The target is a TNase-like domain-containing protein.

Target sequence: MWKCTTISHRLGSLGIALAFVGAWANSLSAQTITDGDTIKQGGVTYRLWGIDAPELAQTCPDGWPAGRTAATRLQALTAGRSIVCQEKDRDRYGRTVAICRASGEDLGAILVREGMAWAFTRFSVDYVDQQEEARIANRGVHEHDCQPAWEWRVQQRAKSGQ

Starting minibinder sequence: MSKDEVKRIYDRIIERIEKYRKNPGFNSDYDDDDDEDQPALSKLLKNPEDYRYFYELIREYKRRRRRQ

The two are predicted to dock like this:
Amino acid sequence: MWKCTTISHRLGSLGIALAFVGAWANSLSAQTITDGDTIKQGGVTYRLWGIDAPELAQTCPDGWPAGRTAATRLQALTAGRSIVCQEKDRDRYGRTVAICRASGEDLGAILVREGMAWAFTRFSVDYVDQQEEARIANRGVHEHDCQPAWEWRVQQRAKSGQ
Amino acid sequence: MSKDEVKRIYDRIIERIEKYRKNPGFNSDYDDDDDEDQPALSKLLKNPEDYRYFYELIREYKRRRRRQ
């Protein structure tokens, strides 16, 4: 659902040049957050390197909405900020697997440190220190005893094959 | 659990990462289609000493990688 409507396209008989100037300033950073580890920006889909966030529909045993919480947090971390990504790999779907930084801050590190995602040790140990920090502090997915996203995905596929 | 058991968990993780590093590519499955069983660390490591030793091994690996 659109939450930021461009200033009305209706002709507000005033010729709202200022709105159009504002629009150009923001077009460089338009991004869409679909889940806790994916950013779409500038026609490129970035999959955050070395982390695995809960799937959007994923909830934890106590009902905590892990996927929506992680997605909301990533949206908050990126809103109104310059996002710069450094490619690490390309996956088979054409996504760019990248370390992305918002105003210089590593988004993957933040998410794992806050318990909004797991360190994805299948591919990297880059964020295991942040994961241990989150585990010790009992944050997010650790507090709610959430199933890791990769295990949850396998379980969901098994259910859908019924 | 023994240090040897923790080391075996560490070894499997590093082996997988090094295999990926040598043949990136490709066909990475950053995707959730992988059927491979990969338990969470919390199911593999049981107590604080196990975590401490595991992270000590990980930090040593990271130091070695930086020198390459």

All structures and binding effects described here are computed predictions, and none is a measurement.

## Mutant 1

In the starting design, our first reference, loop residue Y30 lies against target R47, W49, V97, F120 and F123. Binder D32 pairs with target R153, and D33 with target R92 and R157. What do Y30V, D32S and D33N do?

Result: Expected binding is about the same, so the reference stays. V30 still reaches target R47, F120 and F123, which may be enough. The salt bridges at 32 and 33 seem dispensable.

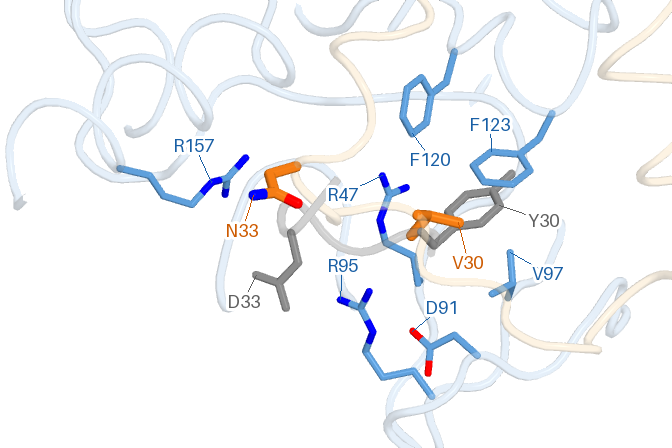
Y30V and D33N near target R47, F120, F123 and R157, with old side chains gray, new ones orange and target residues blue. In every panel, a dashed line is a polar contact in that particular model; the discussion ignores those that don't recur across predictions.

## Mutant 2

Y20, in helix 1, touches target W49 and F123 and hydrogen-bonds to D89. Binder D34 pairs with target R122, and K62, in helix 3, with target D129. How do Y20F, D34Q and K62S fare?

Result: This mutant is expected to be a weaker binder and is dropped. F20 keeps only target F123, while Q34 and S62 find no lasting partner. Any of the lost polar bonds could contribute.

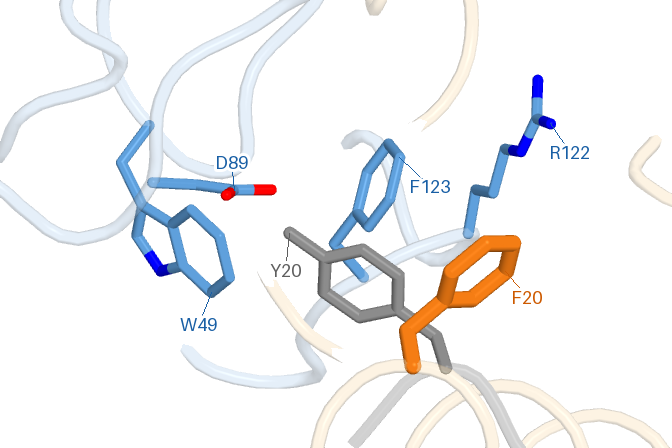
Y20F with target W49, D89, R122 and F123.

## Mutant 3

Binder D32 and D34 pair with target R153 and R122, while K62 meets target V125, D126 and D129. What follows from D32N, D34N and K62H?

Result: No real change in binding is predicted, and the reference stands. N32 forms a backbone hydrogen bond with target R122, and H62 stays against target V125 and D126. These contacts may offset the lost salt bridges.

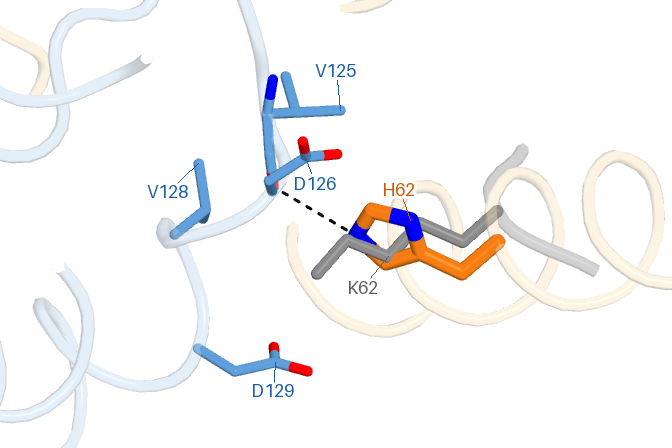
K62H with target V125, D126, V128 and D129.

## Mutant 4

In the binder's loop, G25 grazes target D89 and R90, and D34 pairs with target R122. What about G25V and D34Y?

Result: The mutant is expected to bind much like the reference, which is retained. V25 stays peripheral and Y34 rests on target V154, so position 34 apparently does not need its charge here.

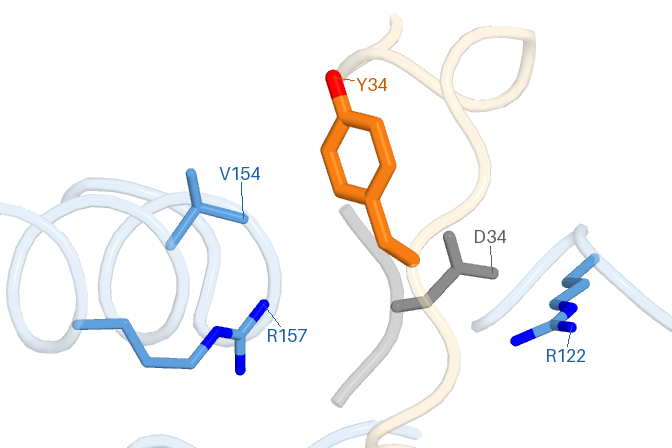
D34Y with target R122, V154 and R157.

## Mutant 5

In helix 1, R16 leans on target R122, and I17 on target F123 and S124. K43, in helix 2, pairs with target E151. What do R16Q, I17Y and K43R bring?

Result: A weaker binder is expected, and the edits are discarded. The mutant cannot be placed reliably on the target. Tyrosine may be too bulky at 17, but no contacts are available to test that idea.

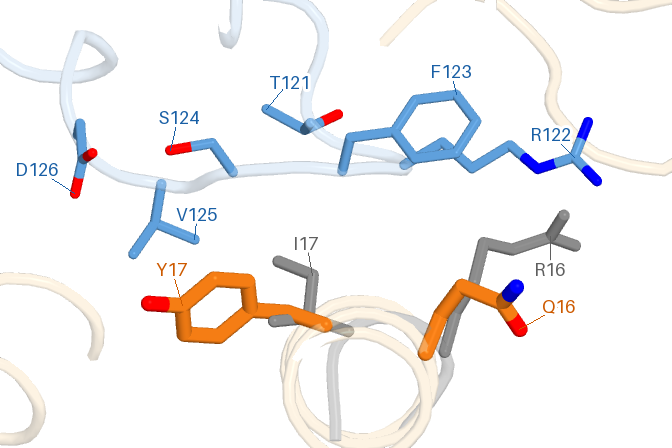
I17Y and R16Q beside target R122, F123 and S124.

## Mutant 6

Binder R16 rests against target R122, and D31 hydrogen-bonds to target Y93. How do R16E and D31Y compare?

Result: The pair is expected to make a weaker binder and is not kept. E16 hardly reaches target R122 despite their opposite charges, and Y31 moves to target R47 and F120. Distant salt bridges to target E151 and D129 disappear, suggesting that the binder shifts.

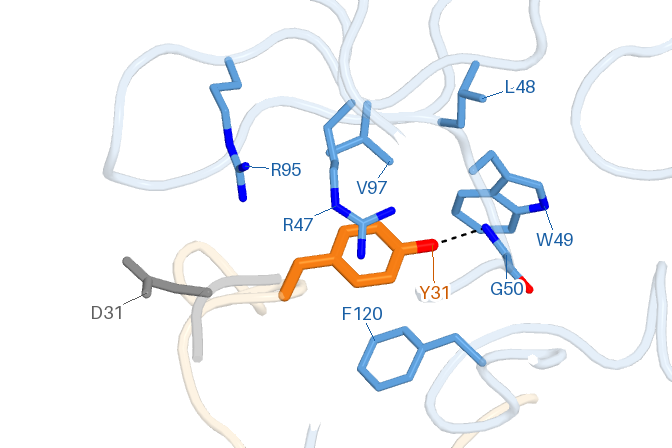
D31Y with target R47, R95 and F120.

## Mutant 7

Binder I17 touches target F123 and S124, and Y55, in helix 3, lies against target V128 and E132. What happens with I17V and Y55P?

Result: This mutant is expected to be a much stronger binder and becomes the reference. V17 keeps the same partners, and P55 touches only target E132. In the loop, F26 gains target D91 and F123 and S28 bonds to target R122, while A40 and K43 let go of target E151. Proline often bends a helix, so it may help reseat the binder, though neither edit is tested alone.

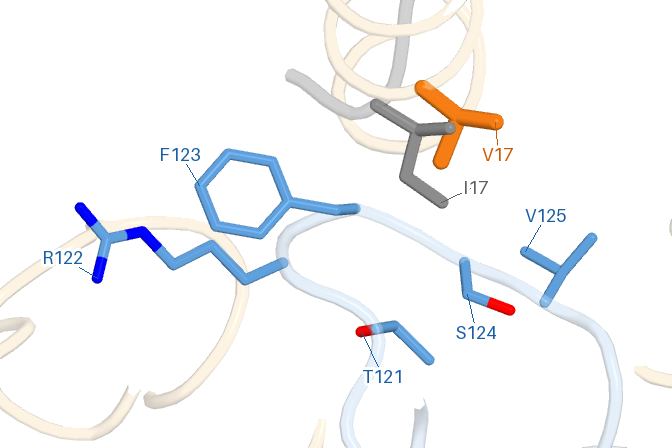
I17V with target R122, F123, S124 and V125.

## Mutant 8

Binder S28 hydrogen-bonds to target R122 and the backbone of R92, and P55 touches target E132. What do S28K and P55Y do?

Result: A much weaker binder is expected, so the reference holds. K28 keeps only the backbone bond, and Y55 regains target V128. The earlier contacts of binder A40 and K43 return while F26 loses its hold, as if the previous reseating were undone. Lysine near target arginines could also be costly.

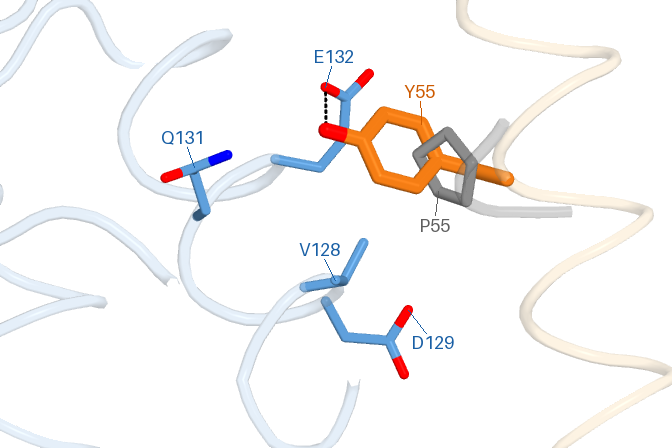
P55Y with target V128, D129, Q131 and E132.

## Mutant 9

Binder V17 sits against target F123 and S124, and P55 against target E132. What comes of V17I and P55D?

Result: The mutant is expected to be a far weaker binder and is set aside. I17 has the same partners as valine, but D55 brings a negative charge near target D129 and E132, making repulsion plausible. Both mutants lacking the proline fall well behind this reference, although each carries another edit.

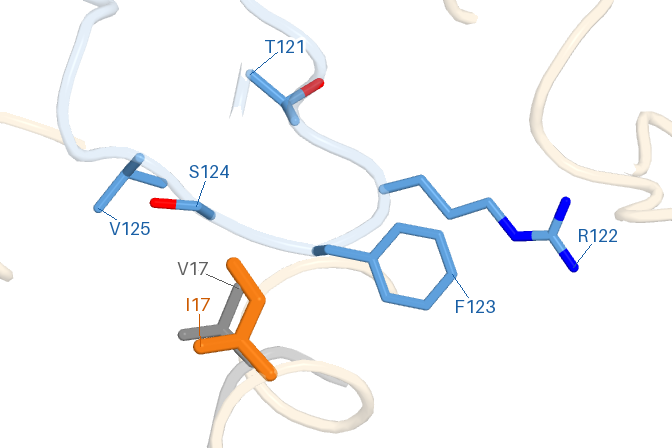
V17I with target R122, F123, S124 and V125.

## Mutant 10

Binder Y20 engages target W49, F123 and D89. P24, in the loop, skims target D89, and L45, in helix 2, skims target W118 and its surroundings. How do Y20V, P24G and L45F fare?

Result: These edits are expected to give a much weaker binder and go no further. No dependable placement emerges, so the cause is uncertain. Valine lacks tyrosine's ring and hydroxyl, and glycine may loosen the loop.

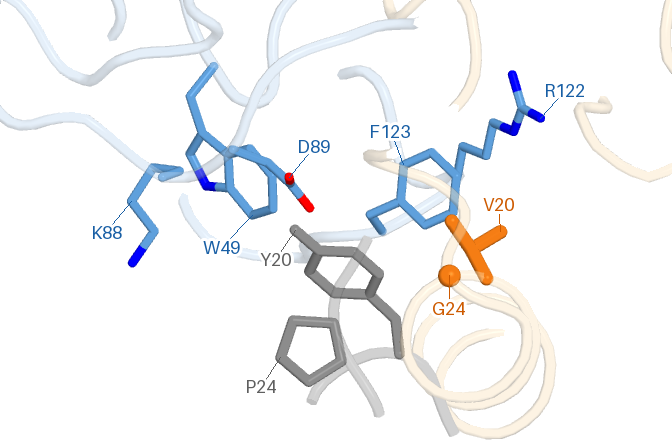
Y20V and P24G, laid onto the reference's pose, near target W49, D89 and F123.

## Mutant 11

Along helix 2, P39 brushes target W150 and E151, S42 hydrogen-bonds to both, and L45 only skims the target. What do P39L, S42A and L45M change?

Result: A stronger binder is expected, and this mutant becomes the reference. L39 meets target E151, A42 nestles against target P148, W150 and E151, and M45 reaches target P148 and W150. Nonpolar contact with the proline and tryptophan rings probably outweighs the lost hydrogen bonds, though the credit cannot be divided.

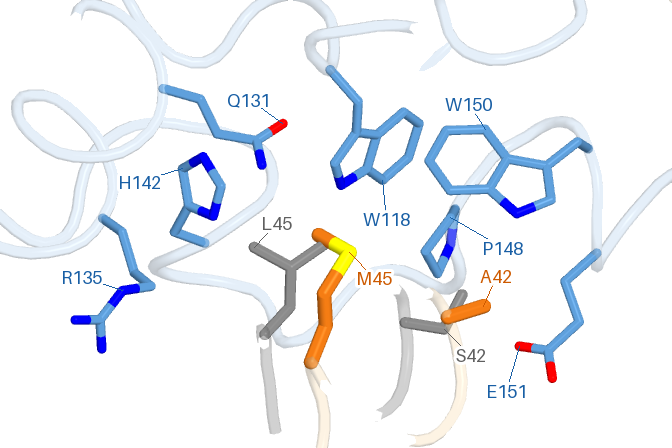
S42A and L45M with target P148, W150 and E151.

## Mutant 12

Binder R16 lies against the like-charged target R122, which D32 grazes, and binder D34 now pairs with target R157. What about R16Y, D32Y and D34Y?

Result: The mutant is expected to be a much weaker binder, leaving the reference in place. Y16 reaches target R122 and F123, and Y32 target F120, but the salt bridge goes and binder G25 and F26 lose contacts. Since D34Y was tolerated earlier, the combined bulk may be displacing the loop.

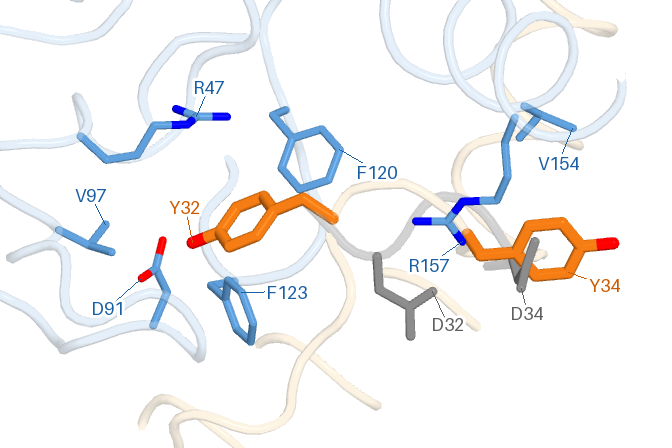
D32Y and D34Y near target R47, F120, V154 and R157.

## Mutant 13

Binder A42 fits against target P148, W150 and E151. Y51, in helix 3, hydrogen-bonds to target Q131 and rests on R135. What follows from A42M and Y51R?

Result: Here a far weaker binder is expected, and neither edit is kept. M42 retains only target W150, and R51 puts a positive charge beside target R135. Crowding, repulsion or both may be responsible.

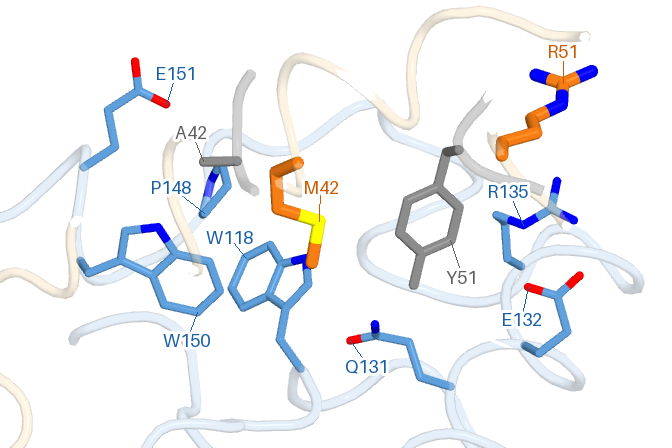
A42M and Y51R with target Q131, R135, P148 and W150.

## Mutant 14

Binder M45 covers target P148 and W150. I13, in helix 1, grazes target T121, and R65, in helix 3, grazes target D126. How do I13L, M45A and R65E compare?

Result: This combination is expected to be a much weaker binder and is dropped. Its position on the target is unresolved, so any explanation is tentative. Alanine may be too short at 45, and glutamate unwelcome near target D126.

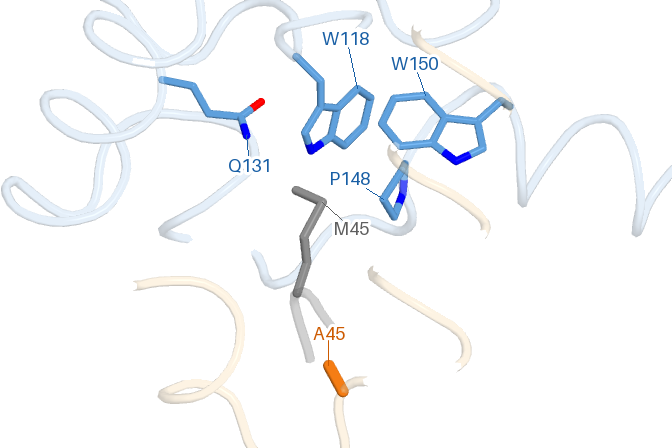
M45A, laid onto the reference's pose, near target W118, P148 and W150.

## Mutant 15

I14, in helix 1, brushes target V125. Q38, in helix 2, hydrogen-bonds to target T121 and lies against R122 and W150. What do I14Y and Q38L do?

Result: The expectation is a weaker binder, so the reference remains. Y14 finds no stable partner. L38 adds contact with target F120 but cannot reproduce glutamine's bonds to target T121, a possible cost. Helix 3 also loses some contacts.

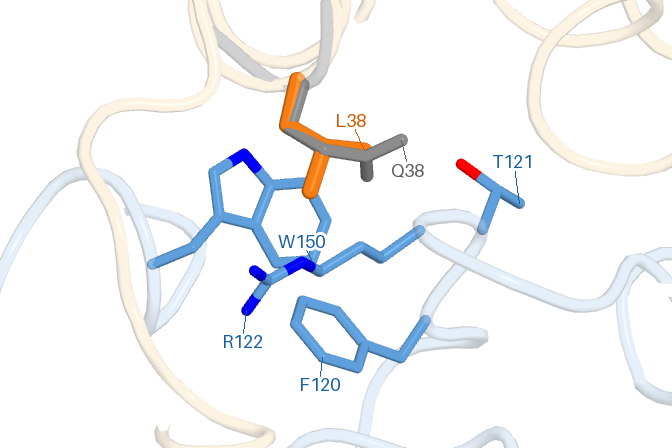
Q38L with target F120, T121, R122 and W150.

## Mutant 16

Binder D31 now forms salt bridges with target R47 and R95, and F54, in helix 3, rests on target V128. What happens with D31S and F54H?

Result: A much weaker binder is expected, and the edits are left behind. The complex is too uncertain to read for contacts. Serine removes a charge suited to the arginines, and histidine is more polar than phenylalanine, so either could matter.

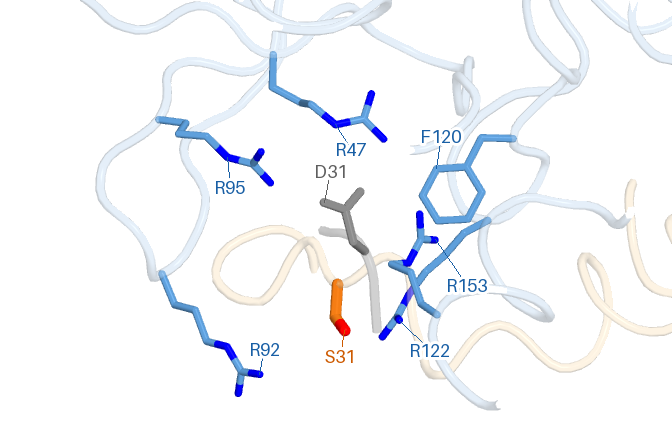
D31S with target R47, R95 and R153.

## Mutant 17

Binder V17 touches target F123 and S124. D29, in the loop, lies against target Y93 and makes a backbone hydrogen bond with R122. What do V17T and D29E bring?

Result: The mutant is expected to be a far weaker binder and is not adopted. T17 keeps valine's partners, but E29 only grazes target F123. Binder D31 and D32 gain salt bridges while G25 and F26 lose target D89, suggesting a loop rearrangement that the new pairs do not repay.

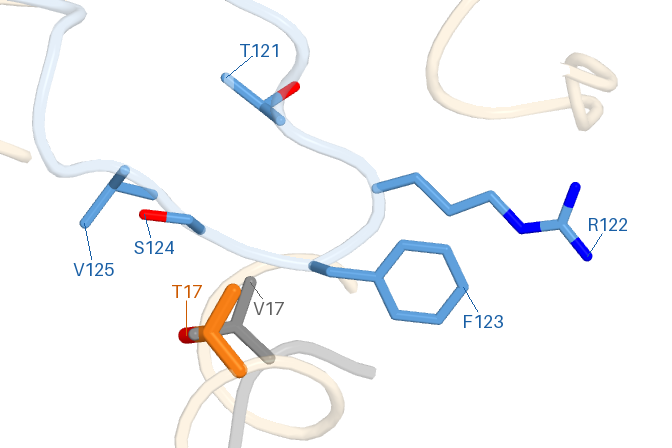
V17T with target R122, F123, S124 and V125.

## Mutant 18

Binder D34 pairs with target R157, while K62 pairs with target D129 and bonds to the backbone of V125 and D126. How do D34E and K62E fare?

Result: This mutant is expected to be a weaker binder, so the reference is unchanged. E34 preserves its salt bridge, whereas E62 loses lysine's bonds and sits near the like-charged target D126. The charge reversal is the likelier cause.

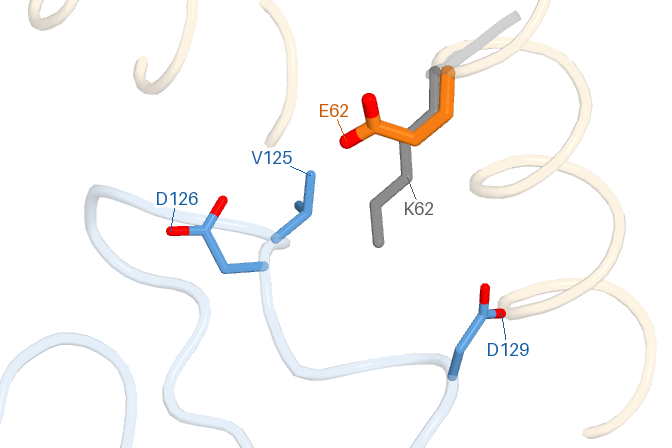
K62E with target V125, D126 and D129.

## What the target wants

The best design is mutant 11, which carries I17V, Y55P, P39L, S42A and L45M. It is expected to be a much stronger binder than the starting design, and its modelled interface is confident.

Final sequence: MSKDEVKRIYDRIIERVEKYRKNPGFNSDYDDDDDEDQLALAKLMKNPEDYRYFPELIREYKRRRRRQ

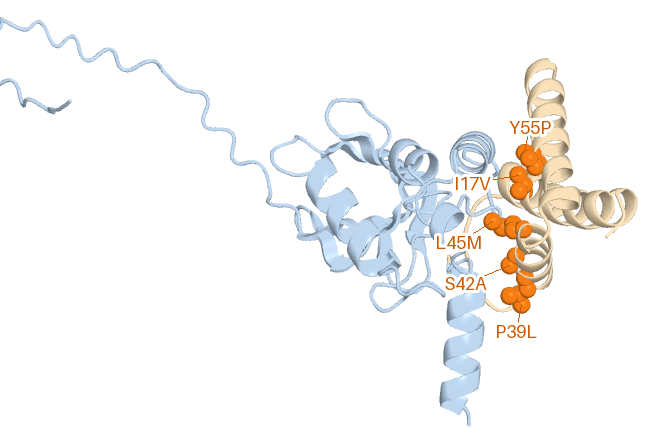
The final complex, with the target pale blue, the binder pale orange and side chains that differ from the start as orange spheres.

Because edits came in groups, preferences at single positions are inferences. Around target F123, the predictions favor valine at binder position 17, tyrosine at 20 and a well-seated F26. Y30 also covers this patch, although valine was tolerated there early on. In the loop, they favor keeping S28 and D29, with an acid at 31 facing target R47 and R95. Charges at 32 to 34 were dispensable in the starting design.

Along helix 2, they favor Q38 for hydrogen bonding to target T121, and nonpolar L39, small A42 and long M45 against target P148, W150 and E151. Along helix 3, they favor aromatic Y51 and F54, proline at 55, and lysine at 62 near target D126 and D129, where histidine was also tolerated.

The predictions argue against acids at 55 or 62, a positive charge at 51, several added aromatics at once, and edits that pull G25 and F26 away from the target.